User: What is the target here, and where on it does the binder sit?

Reply: The target is Csm2, a bacterial protein that forms part of the Cms (type III-A CRISPR) complex. The binder is a 90-residue minibinder whose helices 1 and 2 make the interface. Everything here, structures and outcomes alike, is computed; no assay stands behind it.

The site is mostly helical. Target residues A152, F153 and F156 give it a greasy patch, M47 and L42 add more hydrophobic surface, and charge comes from D48 and E52 on one side and R67, R77, K145 and K155 on the other.

User: These are the sequences I have.
Target: MAQQPYQPQRGGQGGRGHGNPPEPKSLPTPRPVTYFQPDGSLIPTLMDNQAEDLAQRLSQVTTTQLRRFYDDVLTLRQRLAAEQRQGRDKEAVFNDLRADFKMLKAKAVYANGRNPKTVPLPLLQFFIDHVAAVNNARDFEAFCKHFQAVVAFHKFYGDNR
Starting binder: SAEEEARRRDYRILMANAAVVKDVAQAALNALVEDGKPRFLSADDSEDENSGGMTEEEVRAVIEDQRVFTSEILEASGSGVSVEEVFAAA

Computed backbone of the complex, before any changes:
């Protein structure tokens, strides 16, 4: 087995039973994320194709639940913008926000552990990937744009409960 | 055809972003605190009051930040959708 060593085989069964599956014993591995083209511009498909594809995979996630994560991200983005308007260096502000940004992953892990239907694997993986990929304010802003596009498309594909 | 698909895609982008803009703008307006009582309490005030209240100037700044952010998303997407169309639909 060449992929992650048989992580699906945990719990004594290769496929989980159809009831409530147990919480994973280890977190999924972060997948690579690229925000910028070689010329430094934002990758356009993050704003359309990739965002729409993810929103469709999140169709079981309610708009209320996805909005809770979006509100956390929006709060961080607005704090960054407000501090910049006061003349503070953007990268310094993001470093002050870094712990709160990393909490997005912890919140997703916690919510998945309490109820995998509320934060299913695609949403958990999304935060695992992006929290690992964002290292500076420039990456954070790209992430915020991408996540807003995901939330926007989710208004059409998601469960409105 | 390719033109029809592009039009349908642009419409989805327009309406999706309009929904987000509407939600952000409404949340900012709901946080607006009318004159007559300071919303900017000292650092020893509860975080709920500081996080829940905004001046008109702060609301305007939040909405303008959202406008710029949405414009950048639309430009990066390569769509024909303008930020003016999004805000008009919201």
């Amino acid at each position: 087995m060449a992929q992650q060593p048989y992580q699906p085989q945990r719990g004594g069964q290769g496929g989980r039973g159809h009831g409530n599956p147990p919480e994973p014993k280890s977190l999924p591995t972060p997948r690579p994320v690229t925000y910028f083209q070689p010329d430094g511009s934002l990758i356009p498909t993050l704003m359309d194709n990739q965002a729409e594809d993810l929103a469709q995979r999140l169709s079981q996630v309610t708009t209320t639940q996805l909005r809770r994560f979006y509100d956390d991200v929006l709060t961080l983005r607005q704090r960054l913008a407000a501090e910049q308007r006061q003349g503070r260096d953007k990268e310094a502000v993001f470093n002050d926000l870094r712990a709160d940004f990393k909490m997005l992953k912890a919140k997703a892990v916690y919510a998945n552990g309490r109820n995998p239907k509320t934060v299913p694997l695609p949403l958990l993986q999304f935060f695992i990937d992006h929290v690992a990929a964002v290292n500076n304010a420039r990456d954070f802003e790209a992430f915020c744009k991408h996540f807003q596009a995901v939330v926007a498309f989710h208004k059409f594909y998601g469960d409105n409960r | 055809s390719a033109e029809e698909e592009a039009r349908r895609r642009d419409y989805r982008i327009l309406m999706a972003n309009a929904a987000v803009v509407k939600d952000v703008a409404q949340a900012a307006l709901n946080a607006l605190v009318e004159d007559g009582k300071p919303r900017f309490l000292s650092a020893d005030d509860s975080e709920d009051e500081n996080s829940g209240g905004m001046t008109e100037e702060e609301v305007r700044a939040v909405i303008e930040d959202q406008r710029v952010f949405t414009s950048e998303i639309l430009e990066a997407s390569g769509s024909g959708v303008s930020v003016e169309e999004v805000f008009a639909a919201a």
What holds the starting model together?

Reply: In binder helix 1, R9 and R12 form salt bridges with target D48 and E52, D23 pairs with R67 and K155, and M15, A16 and V20 cover the greasy patch. In binder helix 2, E72 pairs with target K145, Q66 hydrogen-bonds to R77 and Q148, and F69 and I73 lie across K145 and Q148. Each edit below is tried on the current lead, which changes only when a variant is predicted to beat it.

User: Start with A19 in binder helix 1, which rests on target K155. Is A19L a neutral change as far as binding goes?

Reply: No, it's predicted to be beneficial, and A19L becomes the current lead. L19 keeps the contact with target K155 and adds F156, which binder R12 now touches too. The likely reason is size: leucine offers more hydrophobic surface than alanine beside an aromatic ring.

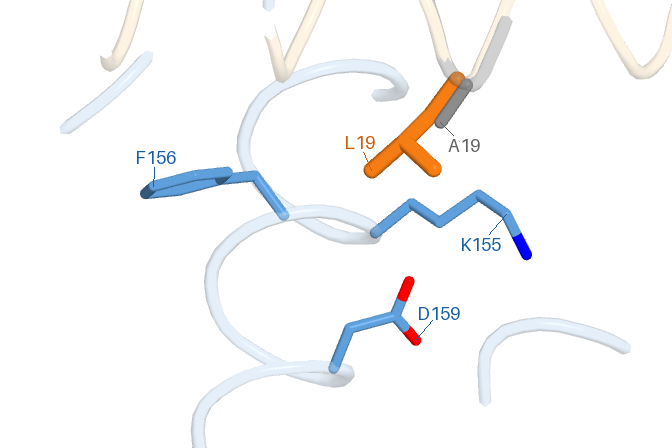
A19L on the binder, with target residues K155, F156 and D159. Throughout, dashed lines are the polar contacts of just the one model drawn; the description keeps to bonds found in a majority of the models.

User: Next is N17, also in helix 1, at the edge of the interface near target Q148 and A152. In terms of binding, is the N17L variant an improvement or a regression over the current lead?

Reply: A regression, by prediction, so N17 stays. L17 touches the same two target residues as lightly as N17 does. Elsewhere, binder D65 swaps its salt bridge with target R77 for one with R85, and binder S77 gains M47. These shifts don't clearly explain the loss.

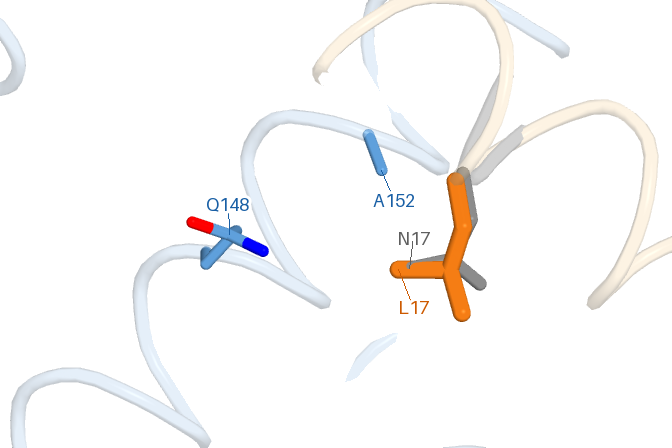
N17L on the binder, with target residues Q148 and A152.

User: D65 itself, in binder helix 2, has that salt bridge with target R77. What happens to binding in the D65Q variant?

Reply: It likely goes down, and by a lot; the lead is unchanged. Q65 only grazes target R77 and A81, and binder V20 loses its contact with V151. Glutamine is polar but uncharged, so the lost ion pair is the probable cause.

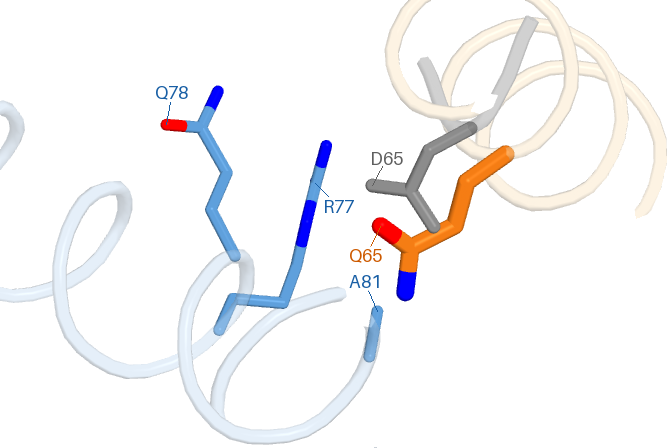
D65Q on the binder, with target residues R77, Q78 and A81.

User: E72, further along helix 2, pairs with target K145. Does E72I confer improved recognition of the target?

Reply: No, recognition is predicted to worsen sharply, and E72 is kept. The model doesn't settle on a reliable placement for this variant, so its contacts can't be read. Isoleucine has no charge to offer the lysine, which probably matters here.

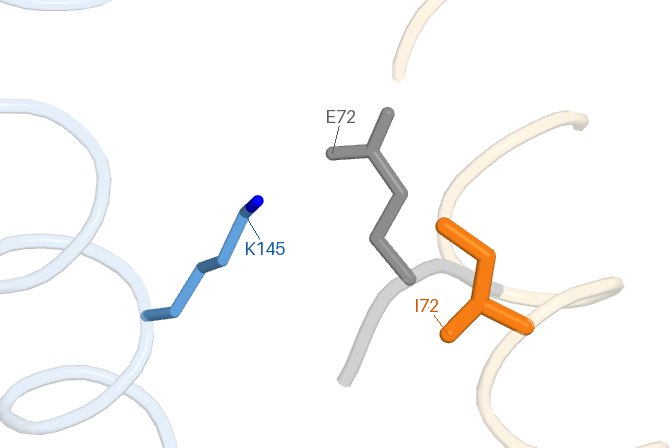
E72I laid onto the earlier design's pose, with target residue K145.

User: V62, near the start of the helix 2 contacts, rests on target Q78. Is V62A a neutral change as far as binding goes?

Reply: No, it's predicted to be strongly detrimental, so V62 remains. A62 is left with only a slight touch on target Q78. Two contacts elsewhere also vanish: binder L19 with F156, and binder A76 with L42. The smaller side chain may fill the space less well, though the size of the drop is more than this one contact readily explains.

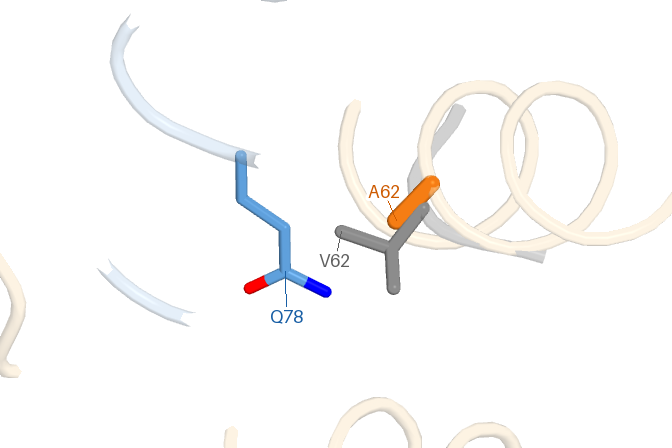
V62A on the binder, with target residue Q78.

User: Back to position 19, where L19 now covers target K155 and F156. In terms of binding, is the L19F variant an improvement or a regression over the current lead?

Reply: A regression, according to the predictions, and L19 stays. F19 still meets target K155 but loses F156. Binder M15 also loses F156, V20 loses V151 and A76 loses L42, while A61 gains R85. Phenylalanine is probably too bulky to sit here without disturbing its neighbours.

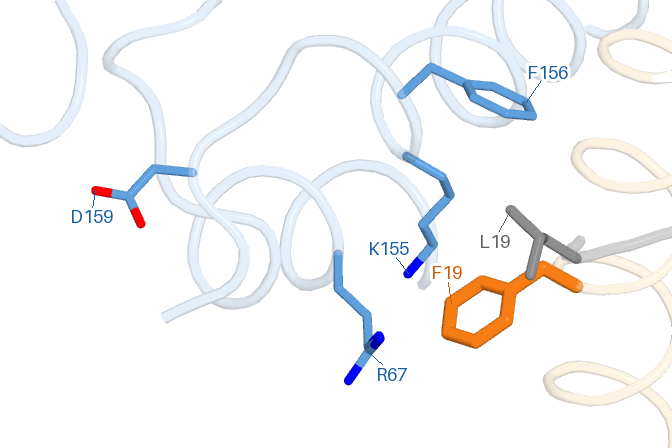
L19F on the binder, with target residues R67, K155, F156 and D159.

User: F69, in the middle of helix 2, covers target R77, C144, K145 and Q148. What happens to binding in the F69I variant?

Reply: It likely goes up, and by a large margin, so F69I joins A19L in the current lead. The contacts alone don't show why: I69 keeps target R77, C144 and K145 but gives up Q148, and binder Q66 loses its hydrogen bond to R77. A smaller, non-aromatic side chain may simply fit better.

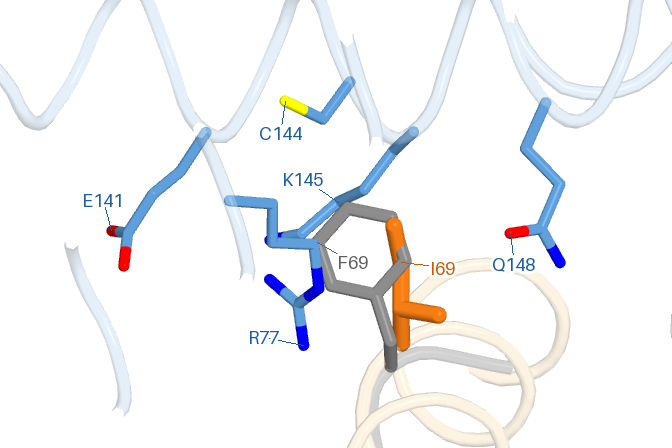
F69I on the binder, with target residues R77, E141, C144, K145 and Q148.

User: I73, one turn along from I69, sits on target M47, K145 and Q148. Does I73F confer improved recognition of the target?

Reply: No, recognition is predicted to worsen badly, and I73 is retained. No dependable pose emerges, so there are no new contacts to compare. The aromatic ring is larger than isoleucine and may not fit the space.

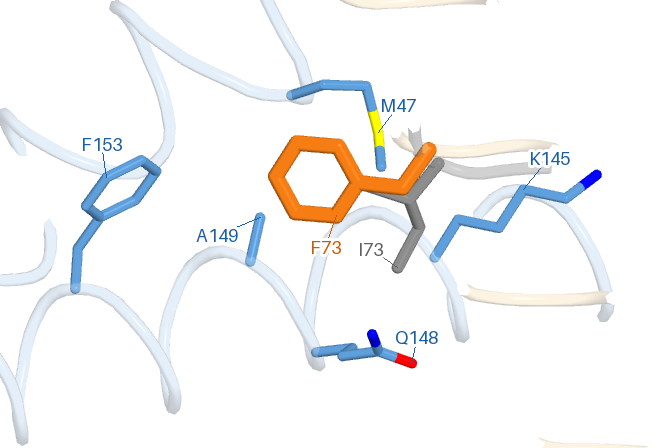
I73F on the binder, with target residues M47, K145, Q148, A149 and F153.

User: Now N17L again, this time on a lead that carries F69I. Is it a neutral change as far as binding goes?

Reply: No, this time it's predicted to be beneficial, and N17L is carried forward with A19L and F69I. L17 itself only brushes target A152. Around it, binder I13 gains F153, I69 gains Q148 and D65 packs against R77, while Y11 loses F156 and T70 loses a hydrogen bond to Q148. The reversal suggests that the value of L17 depends on its surroundings, with residue 69 the one that differs.

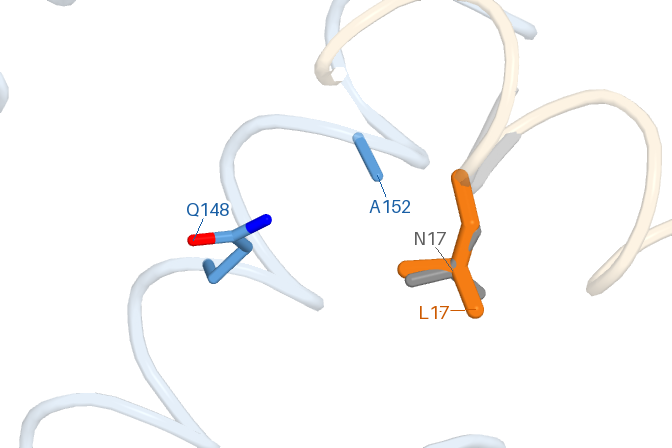
N17L on the binder, with target residues Q148 and A152.

User: T70, beside I69 in helix 2, lightly touches target Q148. In terms of binding, is the T70L variant an improvement or a regression over the current lead?

Reply: A regression, and a large one by prediction; T70 stays. The variant has no trustworthy pose. Leucine is bulkier than threonine and lacks its hydroxyl, and either difference could be to blame.

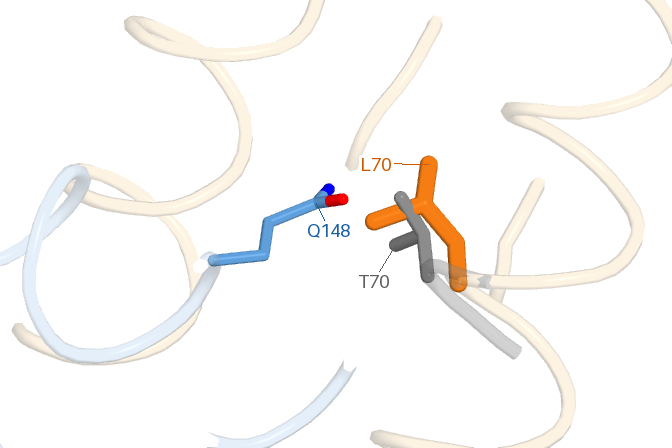
T70L on the binder, with target residue Q148.

User: V20 faces target Y70, Q148, V151 and A152 from helix 1. What happens to binding in the V20A variant?

Reply: It likely goes down, again by a lot, so V20 is kept. The placement can't be relied on, so the lost contacts can't be listed. Alanine has less hydrophobic surface to cover those four target residues, which is the plausible reason.

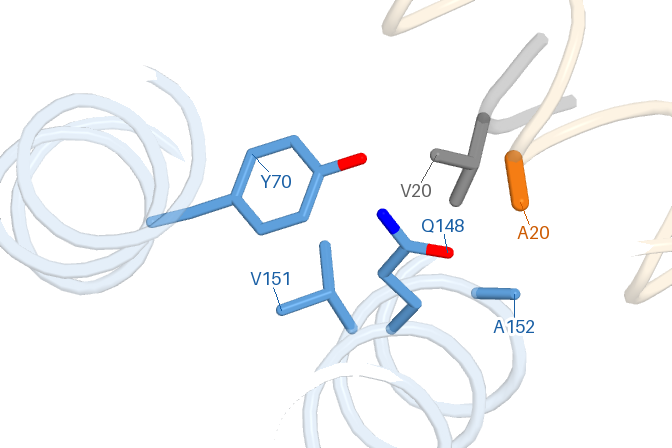
V20A on the binder, with target residues Y70, Q148, V151 and A152.

User: D65 both packs against target R77 and pairs with its charge. Does D65R confer improved recognition of the target?

Reply: No, recognition is predicted to worsen greatly, and D65 stays. The model gives no confident arrangement. The edit puts a positive charge where a negative one met an arginine, so repulsion is the likely problem.

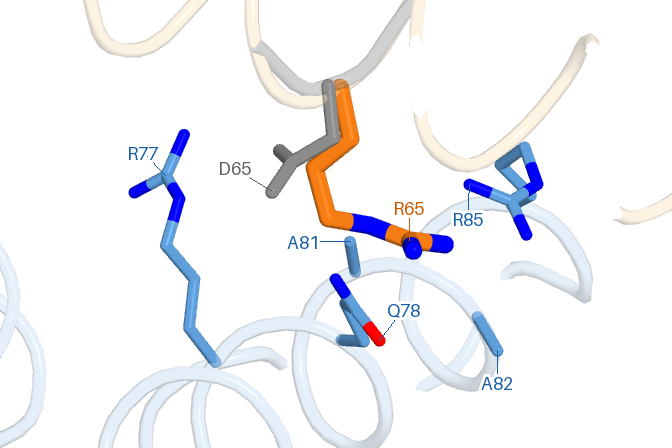
D65R laid onto the earlier design's pose, with target residues R77, Q78, A81, A82 and R85.

User: I69 now touches target R77, C144, K145 and Q148. Is I69L a neutral change as far as binding goes?

Reply: Yes, it's predicted to be about neutral, and the lead keeps I69. L69 holds on to target R77, K145 and Q148 but loses C144. Binder V20 loses Y70, and D65 no longer packs on R77. Leucine and isoleucine are similar in size and greasiness, which fits a near tie.

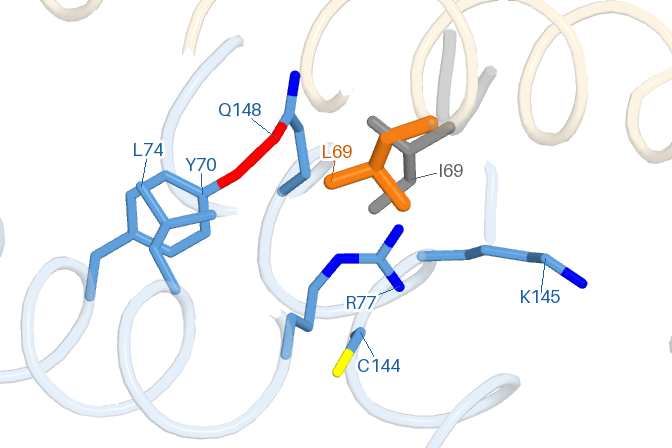
I69L on the binder, with target residues Y70, L74, R77, C144, K145 and Q148.

User: R9, near the start of helix 1, has a salt bridge with target D48. In terms of binding, is the R9Y variant an improvement or a regression over the current lead?

Reply: Neither; it's predicted to perform on par, so R9 stays. Y9 gives up the salt bridge but still packs on target D48, and its side chain hydrogen-bonds to the backbone of M47. Binder Y11 also gains F156. The new contacts may offset the lost charge pair.

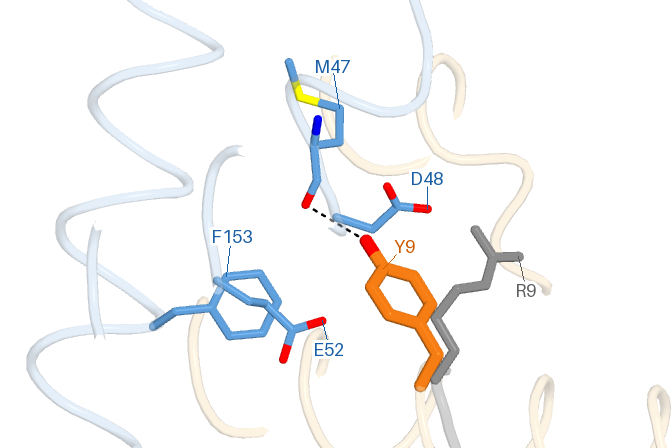
R9Y on the binder, with target residues M47, D48, E52 and F153.

User: V62 lightly touches target Q78 in this lead. What happens to binding in the V62T variant?

Reply: It likely stays put, and V62 is kept. T62 makes the same light contact with target Q78. Threonine is close to valine in size, which may be why it is tolerated where alanine, on an earlier lead, is not.

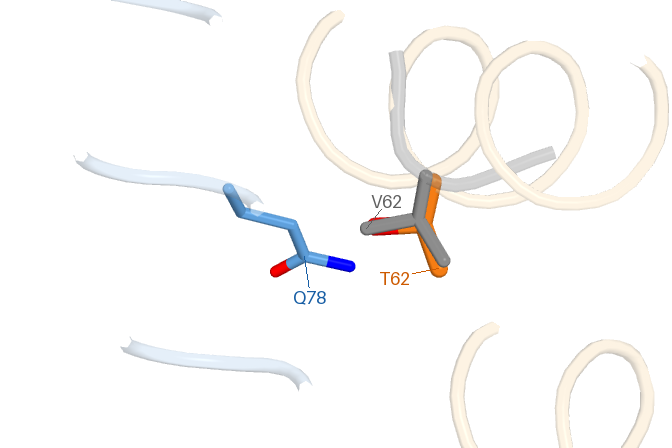
V62T on the binder, with target residue Q78.

User: So which design comes out on top?

Reply: The variant with A19L, F69I and N17L, predicted to be far better than the start, with a confident modelled interface.
Final binder: SAEEEARRRDYRILMALALVVKDVAQAALNALVEDGKPRFLSADDSEDENSGGMTEEEVRAVIEDQRVITSEILEASGSGVSVEEVFAAA

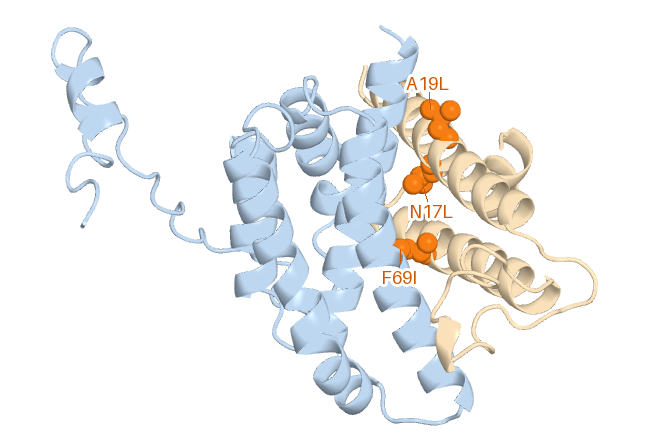
The whole final complex, target in pale blue and binder in pale orange, with the side chains changed from the start as orange spheres.

User: What does this target want from a binder, then?

Reply: The predictions favor negative charge in helix 2 facing the target's basic residues: D65 toward R77 and E72 toward K145. Losing either charge is costly in the models, and reversing it at 65 is too.

They favor mid-sized aliphatic side chains in between. At 69, isoleucine or leucine serves about equally well and phenylalanine is worse; at 73, isoleucine is preferred to phenylalanine. In helix 1, V20 should not shrink to alanine, and leucine at 19 beats both alanine and phenylalanine beside K155 and F156.

At the edges, 62 accepts valine or threonine but not alanine, T70 should not become leucine, and position 9 can be arginine or tyrosine near D48. Leucine at 17 is conditional: it hurts with F69 and helps with I69, so it is worth retesting whenever its neighbours change.

What to avoid, then, is added bulk at 19, 69 and 73, trimming at 20 and 62, and any loss of the acidic residues at 65 and 72.